The target was a transcriptional regulator from Eubacteriales that contains an XRE-family HTH domain.

Target sequence, which may cover only one domain: MTTGKKIKLIRTFRGLTQKELGDKSGIHEVAIRKYELGKNLPKPDQLRKIADALNVNVNALAEFDIQADGDVLPLLFAIDEVFSVELKDIDGEPGIFFKDKSLIQFLKDWQAMKELLAMGSQTMDNYNIWKTIRPSVTKVTHED

Starting antibody Fv, numbered sequentially along each chain: VH: QVQLLESGAVLARPGTSVKISCKASGFDFTEYDMHWVKQRPGQGLEWIGGNYFETGKTMYDPKFQGRVTITADTSTSTVFMELSSLRSEDTAVYYCARGFSGRFEYWGQGTLVTVSS VL: DIQMTQSPSSLSASVGDRVTITCKASQDILAFLSWYQQKPEKAPKSLIYYAAFLIDGVPSRFSGSGSGTDYTLTISSLQPEDFATYYCLQGLNSLPTFGGGTKVEIK

Computed backbone of the complex, before any changes:
Amino acid sequence: MTTGKKIKLIRTFRGLTQKELGDKSGIHEVAIRKYELGKNLPKPDQLRKIADALNVNVNALAEFDIQADGDVLPLLFAIDEVFSVELKDIDGEPGIFFKDKSLIQFLKDWQAMKELLAMGSQTMDNYNIWKTIRPSVTKVTHED
Amino acid sequence: QVQLLESGAVLARPGTSVKISCKASGFDFTEYDMHWVKQRPGQGLEWIGGNYFETGKTMYDPKFQGRVTITADTSTSTVFMELSSLRSEDTAVYYCARGFSGRFEYWGQGTLVTVSS
Amino acid sequence: DIQMTQSPSSLSASVGDRVTITCKASQDILAFLSWYQQKPEKAPKSLIYYAAFLIDGVPSRFSGSGSGTDYTLTISSLQPEDFATYYCLQGLNSLPTFGGGTKVEIK
């Protein structure tokens, strides 16, 4: 999903007009409309203001361009530095496992959402809303 | 301004059918789900079914499956509910509601359907 | 089918009381729960969605909390206009279900 589609989805879920989101974020209504249509891409500081107004993690609204392993592997290495990734082989299938209890709970919740979606018991809009709202806005580290 | 205007009260006999409507205004009808909710006198709210815009599918509570038909006309922004084989326990107020991700933010005024022998 | 068990079914309270209403789901509903207020012969009014998000214009004495299967609506200081029936609704999937309702009556 694009950033603009995510903004529209969460704004609509919260029952906000584009004007109300603009007022909450300090961004003009016209700019909000153009972001949602994908005509303009919000700069990092503008996206943060929108994320704060929607009460979501700013990275949940961001787009990630993933086309090669070079787009993925550095992120996995960065995750390992914070959460200690464990690698295990199960029946010839390599897997990534987390020891952090909050990430384990997220993975269980995510598995449940994917199963409901595959069974037709979950809508794509609900799944996308959940993926955008579920990530914590609170930083992992305590150092400033 | 979001408005949902339901059709007028209906008096019906057991074994017949009723069709009621909910006309929407003030929003893009195709961007929201439309639901019907039953409330018997002095009783709680009961979801009947809904038309989901994302999938284009209509879903029903199993209790009403086979007796209820929900349709929508996007050209007039109107949703309909038809309930067949009417029984005395179908005497209730029927609300339409605009939904988004299970959130029913706007409601019609309710349509009283009375089934009397 | 996701069943919603709402309790109590009724309660009596005085103006100024703290009122707590609970809903328990038969399975994890991942915070896809909303709360509604209904006054006699009126359509329901939305109060809270996604367990804890207050609808704009709803008084701040209303709050929601919970996760997993257990959810709570709290009215911190009951006002005369709050005497009504309250319902929870799970919206996790395409088969939403209401709780049985809680009637809040003046004592």

Every structure and binding outcome described here came from computation rather than experiment.

The first design, heavy Y32→F + heavy E105→Q, was predicted to outbind the starting antibody. In CDR-H1, the phenylalanine rested against target T12 just as the tyrosine had, while heavy 105 in CDR-H3 only grazed target G15 with or without its charge. Elsewhere, light F53 reached target R14, and heavy E54 lost a hydrogen bond to the backbone of target M124. These small shifts did not clearly explain the gain, but the pair became the baseline.

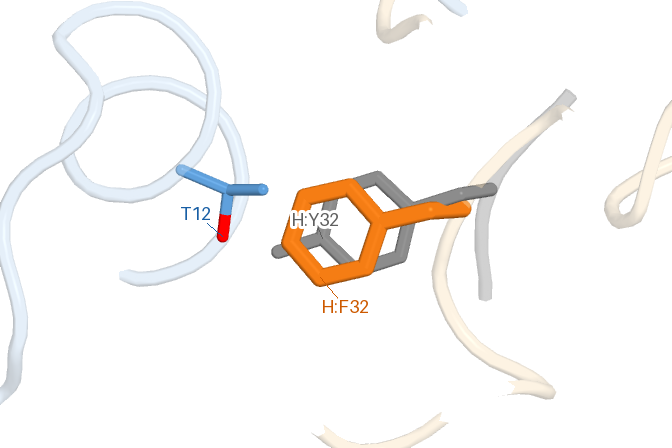
Heavy Y32→F beside target T12, with the old side chain gray, the new one orange and target residues blue. Dashes in these pictures mark polar contacts in a single prediction; a bond that most other predictions lack is treated as absent in the text.

For heavy E54→N + heavy F100→Q, the predicted outcome was a loss, and the complex could not be modelled reliably. Heavy E54 in CDR-H2 had sat close to target D125, so removing its negative charge should have eased a repulsion. Heavy F100 in CDR-H3, however, had covered target L9, T12 and F13, a largely nonpolar helical surface ill suited to glutamine. I suspect the missing ring, though the two substitutions were not separated.

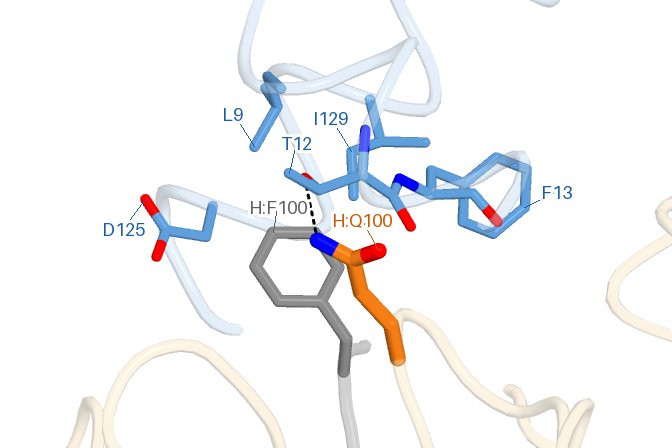
Heavy F100→Q with target L9, T12, F13, D125 and I129.

The heavy S101→W variant was expected to associate far less readily than the baseline. This CDR-H3 serine had lain against target F13 and hydrogen-bonded to target N126. With tryptophan there was no dependable binding mode to inspect, but the likely reading is that an indole was too big for the space and could not replace the hydroxyl's bond.

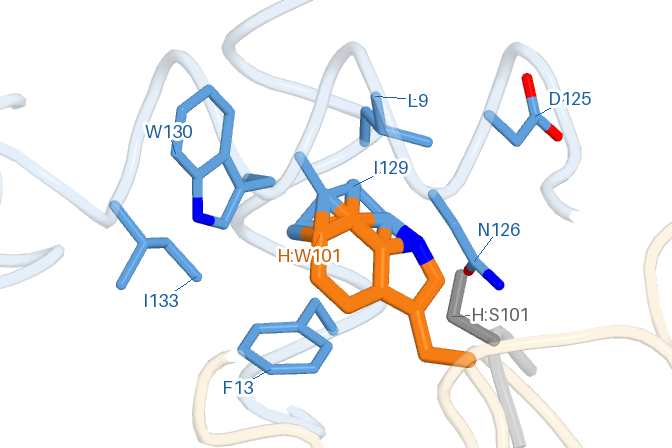
Heavy S101→W among target L9, F13, D125, N126, I129, W130 and I133.

The design with heavy F100→V + light N93→R was predicted to underperform the baseline. Valine kept target F13 but fell short of target L9 and T12. In CDR-L3, the arginine leaned on target L116, whereas the asparagine had touched target S121. Heavy Q105 gained a hydrogen bond to the backbone of target T12, and light F53 slipped off target I133. The reduced nonpolar coverage plausibly mattered, although the arginine may have contributed.

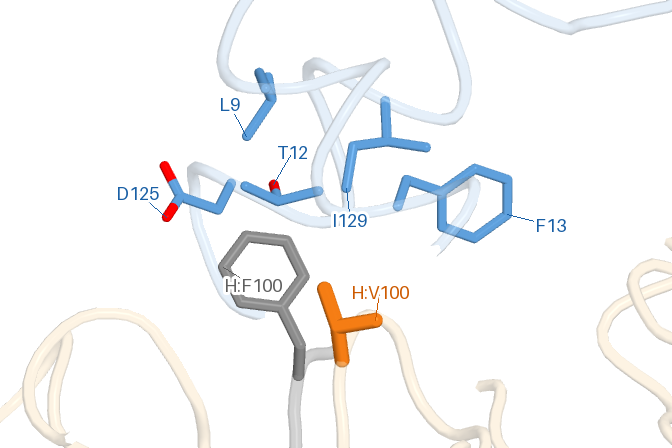
Heavy F100→V with target L9, T12, F13, D125 and I129.

Light G91→D + light S94→F brought a large predicted loss of engagement and left the antibody's placement uncertain. Light G91 had used its backbone to hydrogen-bond to target N126, while light S94 had only brushed target T123. An aspartate could have crowded that close approach or distorted CDR-L3, and the added ring may not have fitted either.

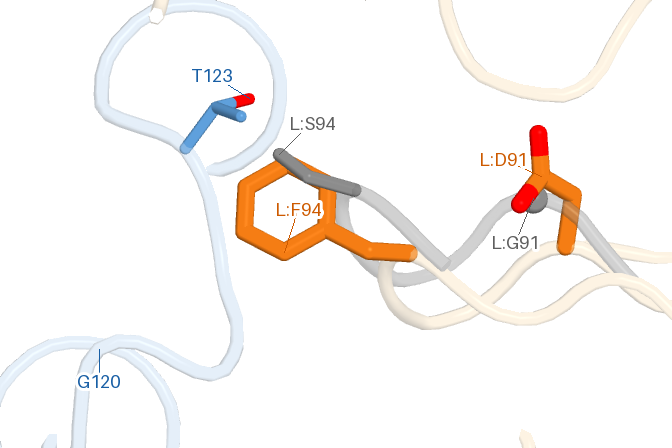
Light S94→F and light G91→D with target G120 and T123.

The heavy E54→K + light Y49→E variant was computed to associate much less readily than the baseline. On paper both charges were complementary, with lysine near target D125 and glutamate near target R14, yet no trustworthy complex emerged. Light Y49, a framework residue, had laid its ring against target F13 and R14, and a carboxylate would be a poor replacement for that surface. The lysine's share of the loss remained unknown.

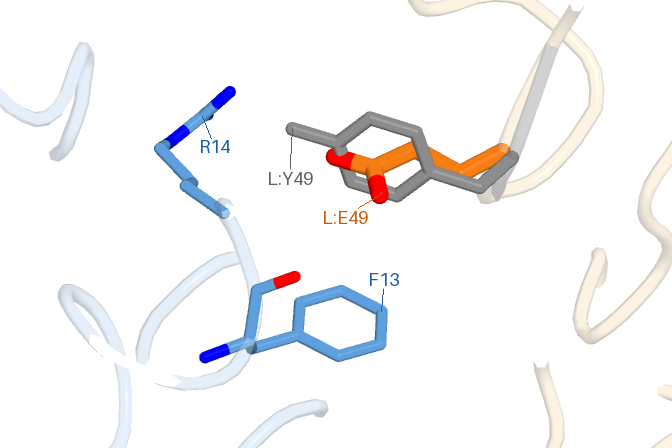
Light Y49→E beside target F13 and R14, with the variant laid onto the earlier design's pose.

The design with heavy E31→D + light L30→F was predicted to outbind the baseline by a wide margin. The shorter acid in CDR-H1 preserved the salt bridge to target K8. In CDR-L1, leucine had contacted only target M113, whereas phenylalanine spread across target D109, M113 and L116 along one helix, and light L92 gave up its own contact with that leucine. The broader packing was the more visible change, though the gain belonged to the pair, and both were carried forward.

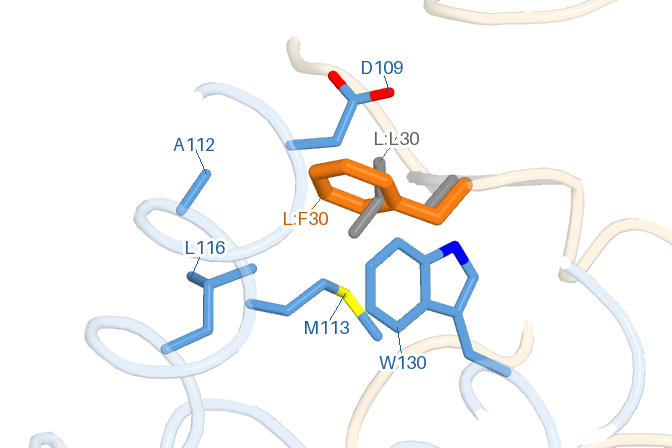
Light L30→F with target D109, A112, M113, L116 and W130.

The modelled result of light F30→L + light N93→S was a loss. The restored leucine touched target D109 and M113 but missed target L116, and the serine, like the asparagine, only skimmed the target. Light F32 and light L92 picked up target M113, and light L92 also traded target Q122 for target L116. Those neighbors apparently could not make up for the ring, although the serine may have had a cost too.

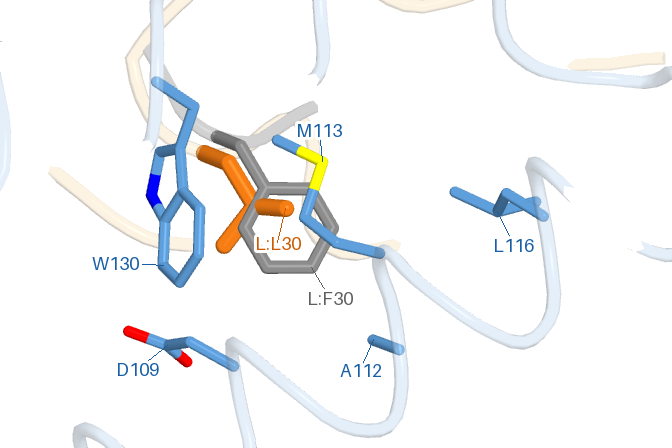
Light F30→L with target D109, A112, M113, L116 and W130.

The light L92→G variant was predicted to associate more readily than the baseline, and replaced it. Leucine had pressed against target Q122 while its backbone hydrogen-bonded to target N126. Glycine made a backbone hydrogen bond to target Q122 instead. With light F30 already covering target L116, the leucine side chain may have been dispensable, and glycine perhaps let CDR-L3 settle more comfortably against the target's loop.

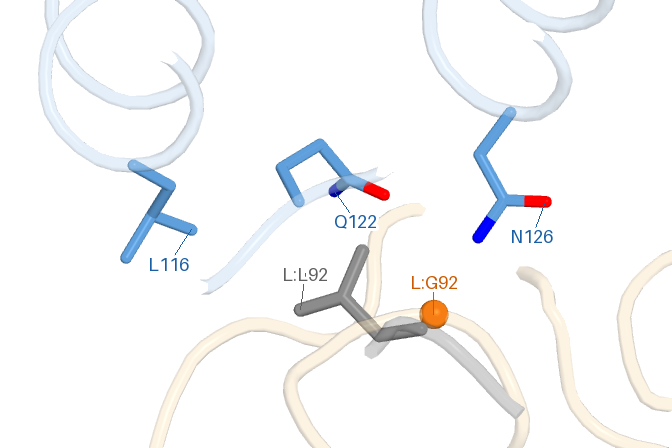
Light L92→G with target L116, Q122 and N126.

With light F32→S + light F53→E, the antibody was expected to underperform the baseline. Light F32 in CDR-L1 had nestled among target F13, N126, I129 and W130, and serine retained only a glancing contact with target N126. In CDR-L2, the glutamate formed a salt bridge with target R14 but abandoned target I133, while heavy R103 lost its hydrogen bond to the backbone of target R14. The new ion pair evidently did not repay the loss of two aromatic rings.

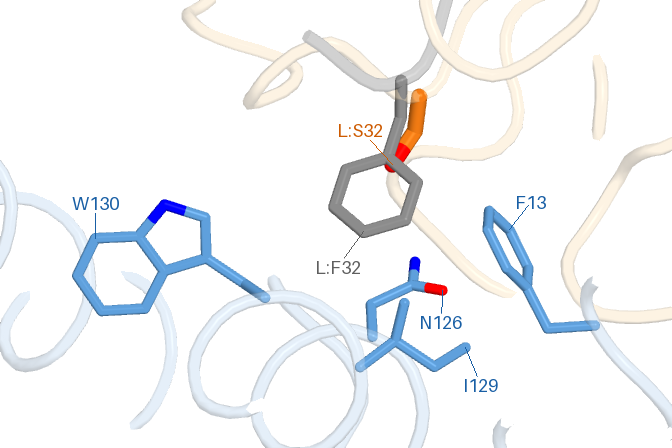
Light F32→S with target F13, N126, I129 and W130.

Heavy F100→I + light F30→M left predicted engagement about the same. Isoleucine held target T12 and F13 but not L9, and methionine kept target M113 and L116 while exchanging target A112 for W130. Heavy R98 and heavy Q105 gained hydrogen bonds to the target backbone around T12 to G15, and light G92 lost its bond to target Q122. Sizeable nonpolar side chains seemed tolerable at both positions, perhaps helped by those new bonds, but neither was kept.

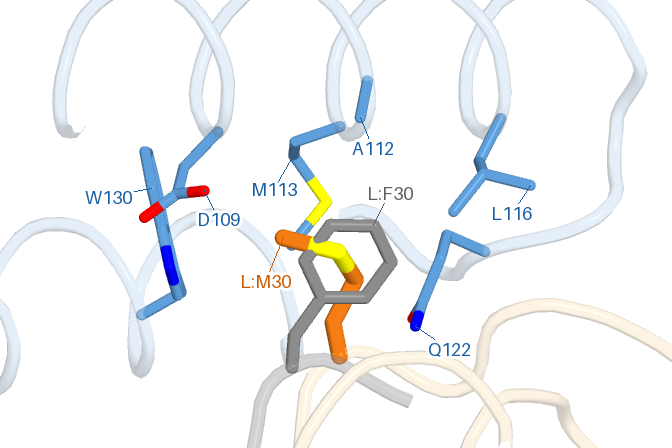
Light F30→M with target D109, A112, M113, L116, Q122 and W130.

The light F53→Y variant was modelled as associating about as readily as the baseline, which stayed in place. The ring still lay along target R14, though it no longer reached target I133, and the hydroxyl found no hydrogen-bonding partner on the target. That isoleucine contact therefore appeared to count for little by itself.

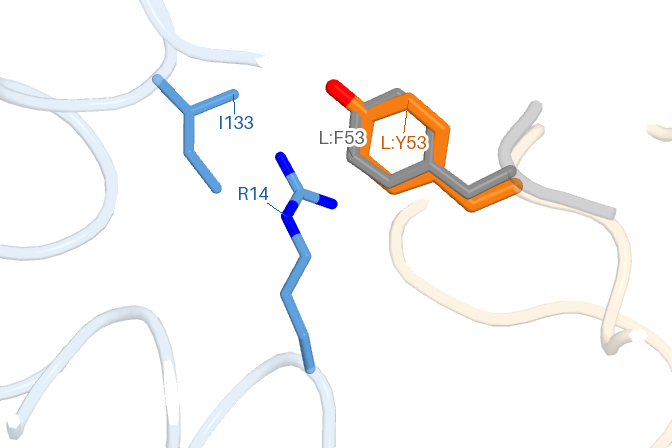
Light F53→Y with target R14 and I133.

The design with heavy D31→E + light F30→L was predicted to fall short of the baseline. Either acid formed a salt bridge, here with target R11. Leucine again covered less of the helix, keeping target M113 but losing target A112 and L116. Both designs that restored this leucine lost ground despite different accompanying substitutions, which pointed toward light 30 without strictly isolating it.

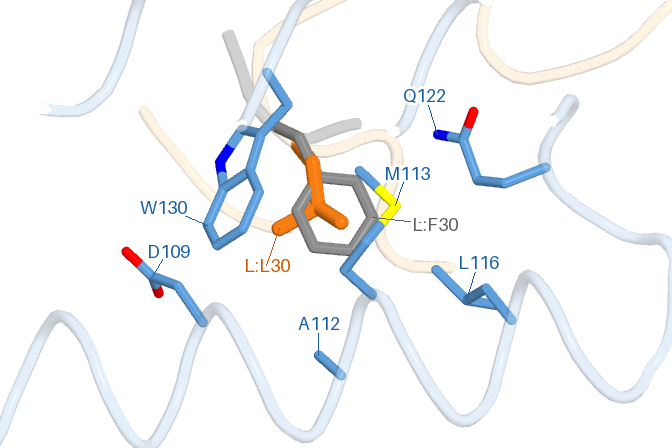
Light F30→L with target D109, A112, M113, L116, Q122 and W130.

For heavy Y52→R, the computed outcome was essentially no change. The CDR-H2 tyrosine had made no consistent contact with the target, and the arginine reached out to form a salt bridge with target D125. An exposed ion pair often yields little once the cost of shedding water is paid, which may have been the case here. The baseline kept its tyrosine.

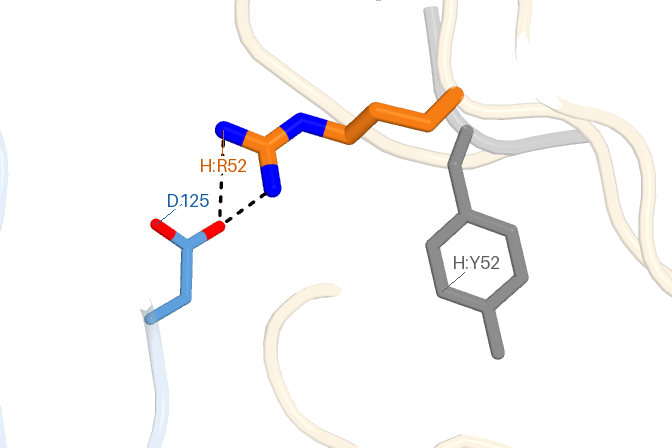
Heavy Y52→R with target D125.

The heavy Y52→R + heavy R103→N variant was predicted to associate more readily than the baseline. Heavy R52 again paired with target D125. In CDR-H3, heavy R103 had hydrogen-bonded to the backbone of target F13 and R14, while asparagine kept the first bond and also nestled against target F13. Heavy R98 and heavy Q105 gained bonds to the backbone of target G15 and R14, respectively. Since heavy R52 alone had been neutral, the asparagine made the difference, at least in its company. The shorter, uncharged side chain may have let neighbors approach the end of the helix. Both substitutions joined the baseline.

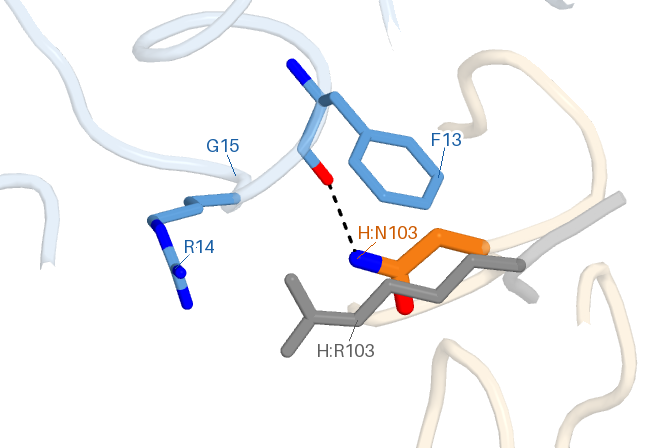
Heavy R103→N with target F13, R14 and G15.

The design with light F32→Y + light Y49→S was predicted to bind far less well than the baseline. The new tyrosine kept most of the phenylalanine's packing and added hydrogen bonds to the backbone of target N126 and W130. Serine, however, lost the contact that light Y49 had made with target F13 and R14, including a hydrogen bond to the latter. Light F53 also moved from target I133 to target N55. Losing light Y49 was the likelier cause, though a hydroxyl at light 32 might also have strained the fit.

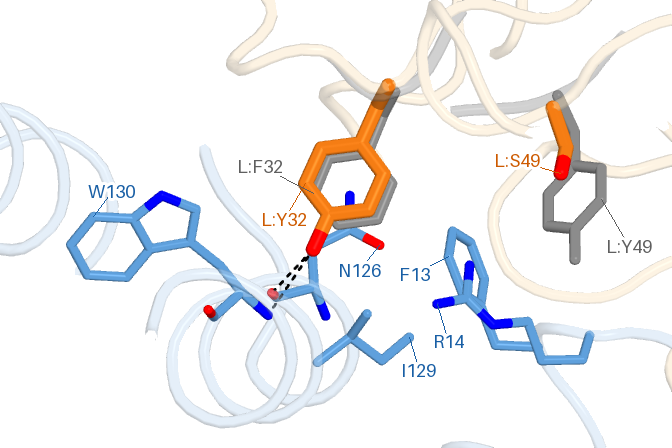
Light F32→Y and light Y49→S with target F13, R14, N126, I129 and W130.

Light F32→N caused a large predicted loss of engagement. Asparagine made only fleeting contact with target N126 and none with target F13, I129 or W130. With no accompanying substitution, this was the clearest evidence for the value of light F32, presumably because a small polar group could not fill that mostly hydrophobic hollow.

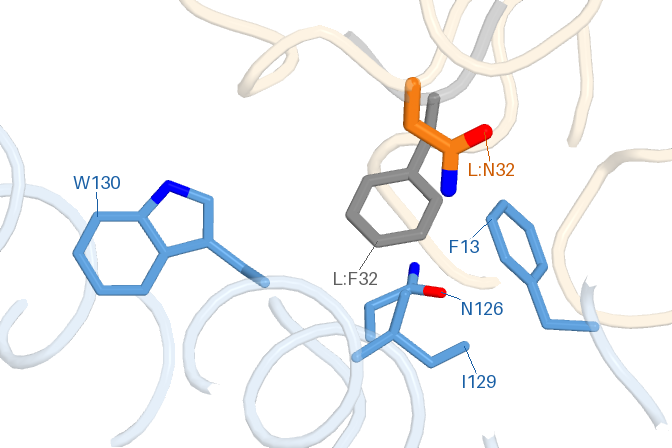
Light F32→N with target F13, N126, I129 and W130.

The best design overall combined heavy E31→D + Y32→F + Y52→R + R103→N + E105→Q with light L30→F + L92→G. Its interface was modelled with confidence, and it was predicted to bind far better than the starting antibody.

Its sequence was: VH: QVQLLESGAVLARPGTSVKISCKASGFDFTDFDMHWVKQRPGQGLEWIGGNRFETGKTMYDPKFQGRVTITADTSTSTVFMELSSLRSEDTAVYYCARGFSGNFQYWGQGTLVTVSS VL: DIQMTQSPSSLSASVGDRVTITCKASQDIFAFLSWYQQKPEKAPKSLIYYAAFLIDGVPSRFSGSGSGTDYTLTISSLQPEDFATYYCLQGGNSLPTFGGGTKVEIK

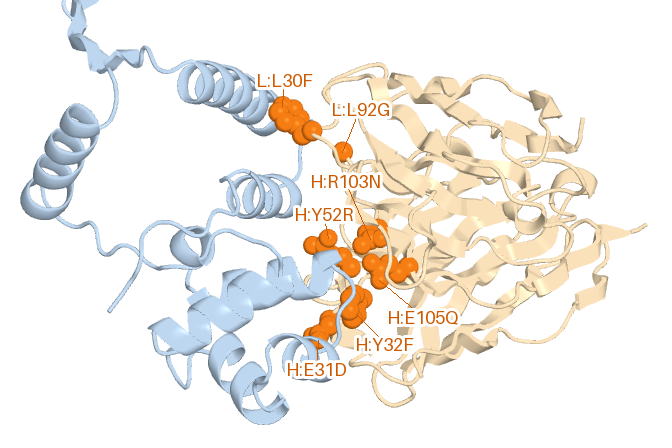
The whole final complex, with the target pale blue, the antibody pale orange and side chains that differ from the start as orange spheres.

Taken together, the predictions favored surrounding target F13 and its neighbors with large nonpolar side chains. Light F32 filled the hollow beside target I129 and W130, heavy F100 covered target L9 and T12, and light Y49 and Y50 supplied further aromatic contact with target F13. The helix bearing target M113 and L116 appeared to prefer phenylalanine, or possibly methionine, over leucine at light 30, while light 53 accepted phenylalanine or tyrosine.

Around that core, the predictions favored small residues where the chains came close: serine at heavy 101 and glycine at light 91 and 92, bonding to target N126 and Q122. Neutral amides at heavy 103 and 105 suited the backbone of target F13 and R14. An acid at heavy 31 consistently paired with target K8 or R11, whereas the bridge from heavy R52 to target D125 added little alone. The changes to avoid, by these predictions, were adding bulk at heavy 101 or in CDR-L3 and trading the core aromatic rings for small or polar residues, even when a salt bridge was on offer.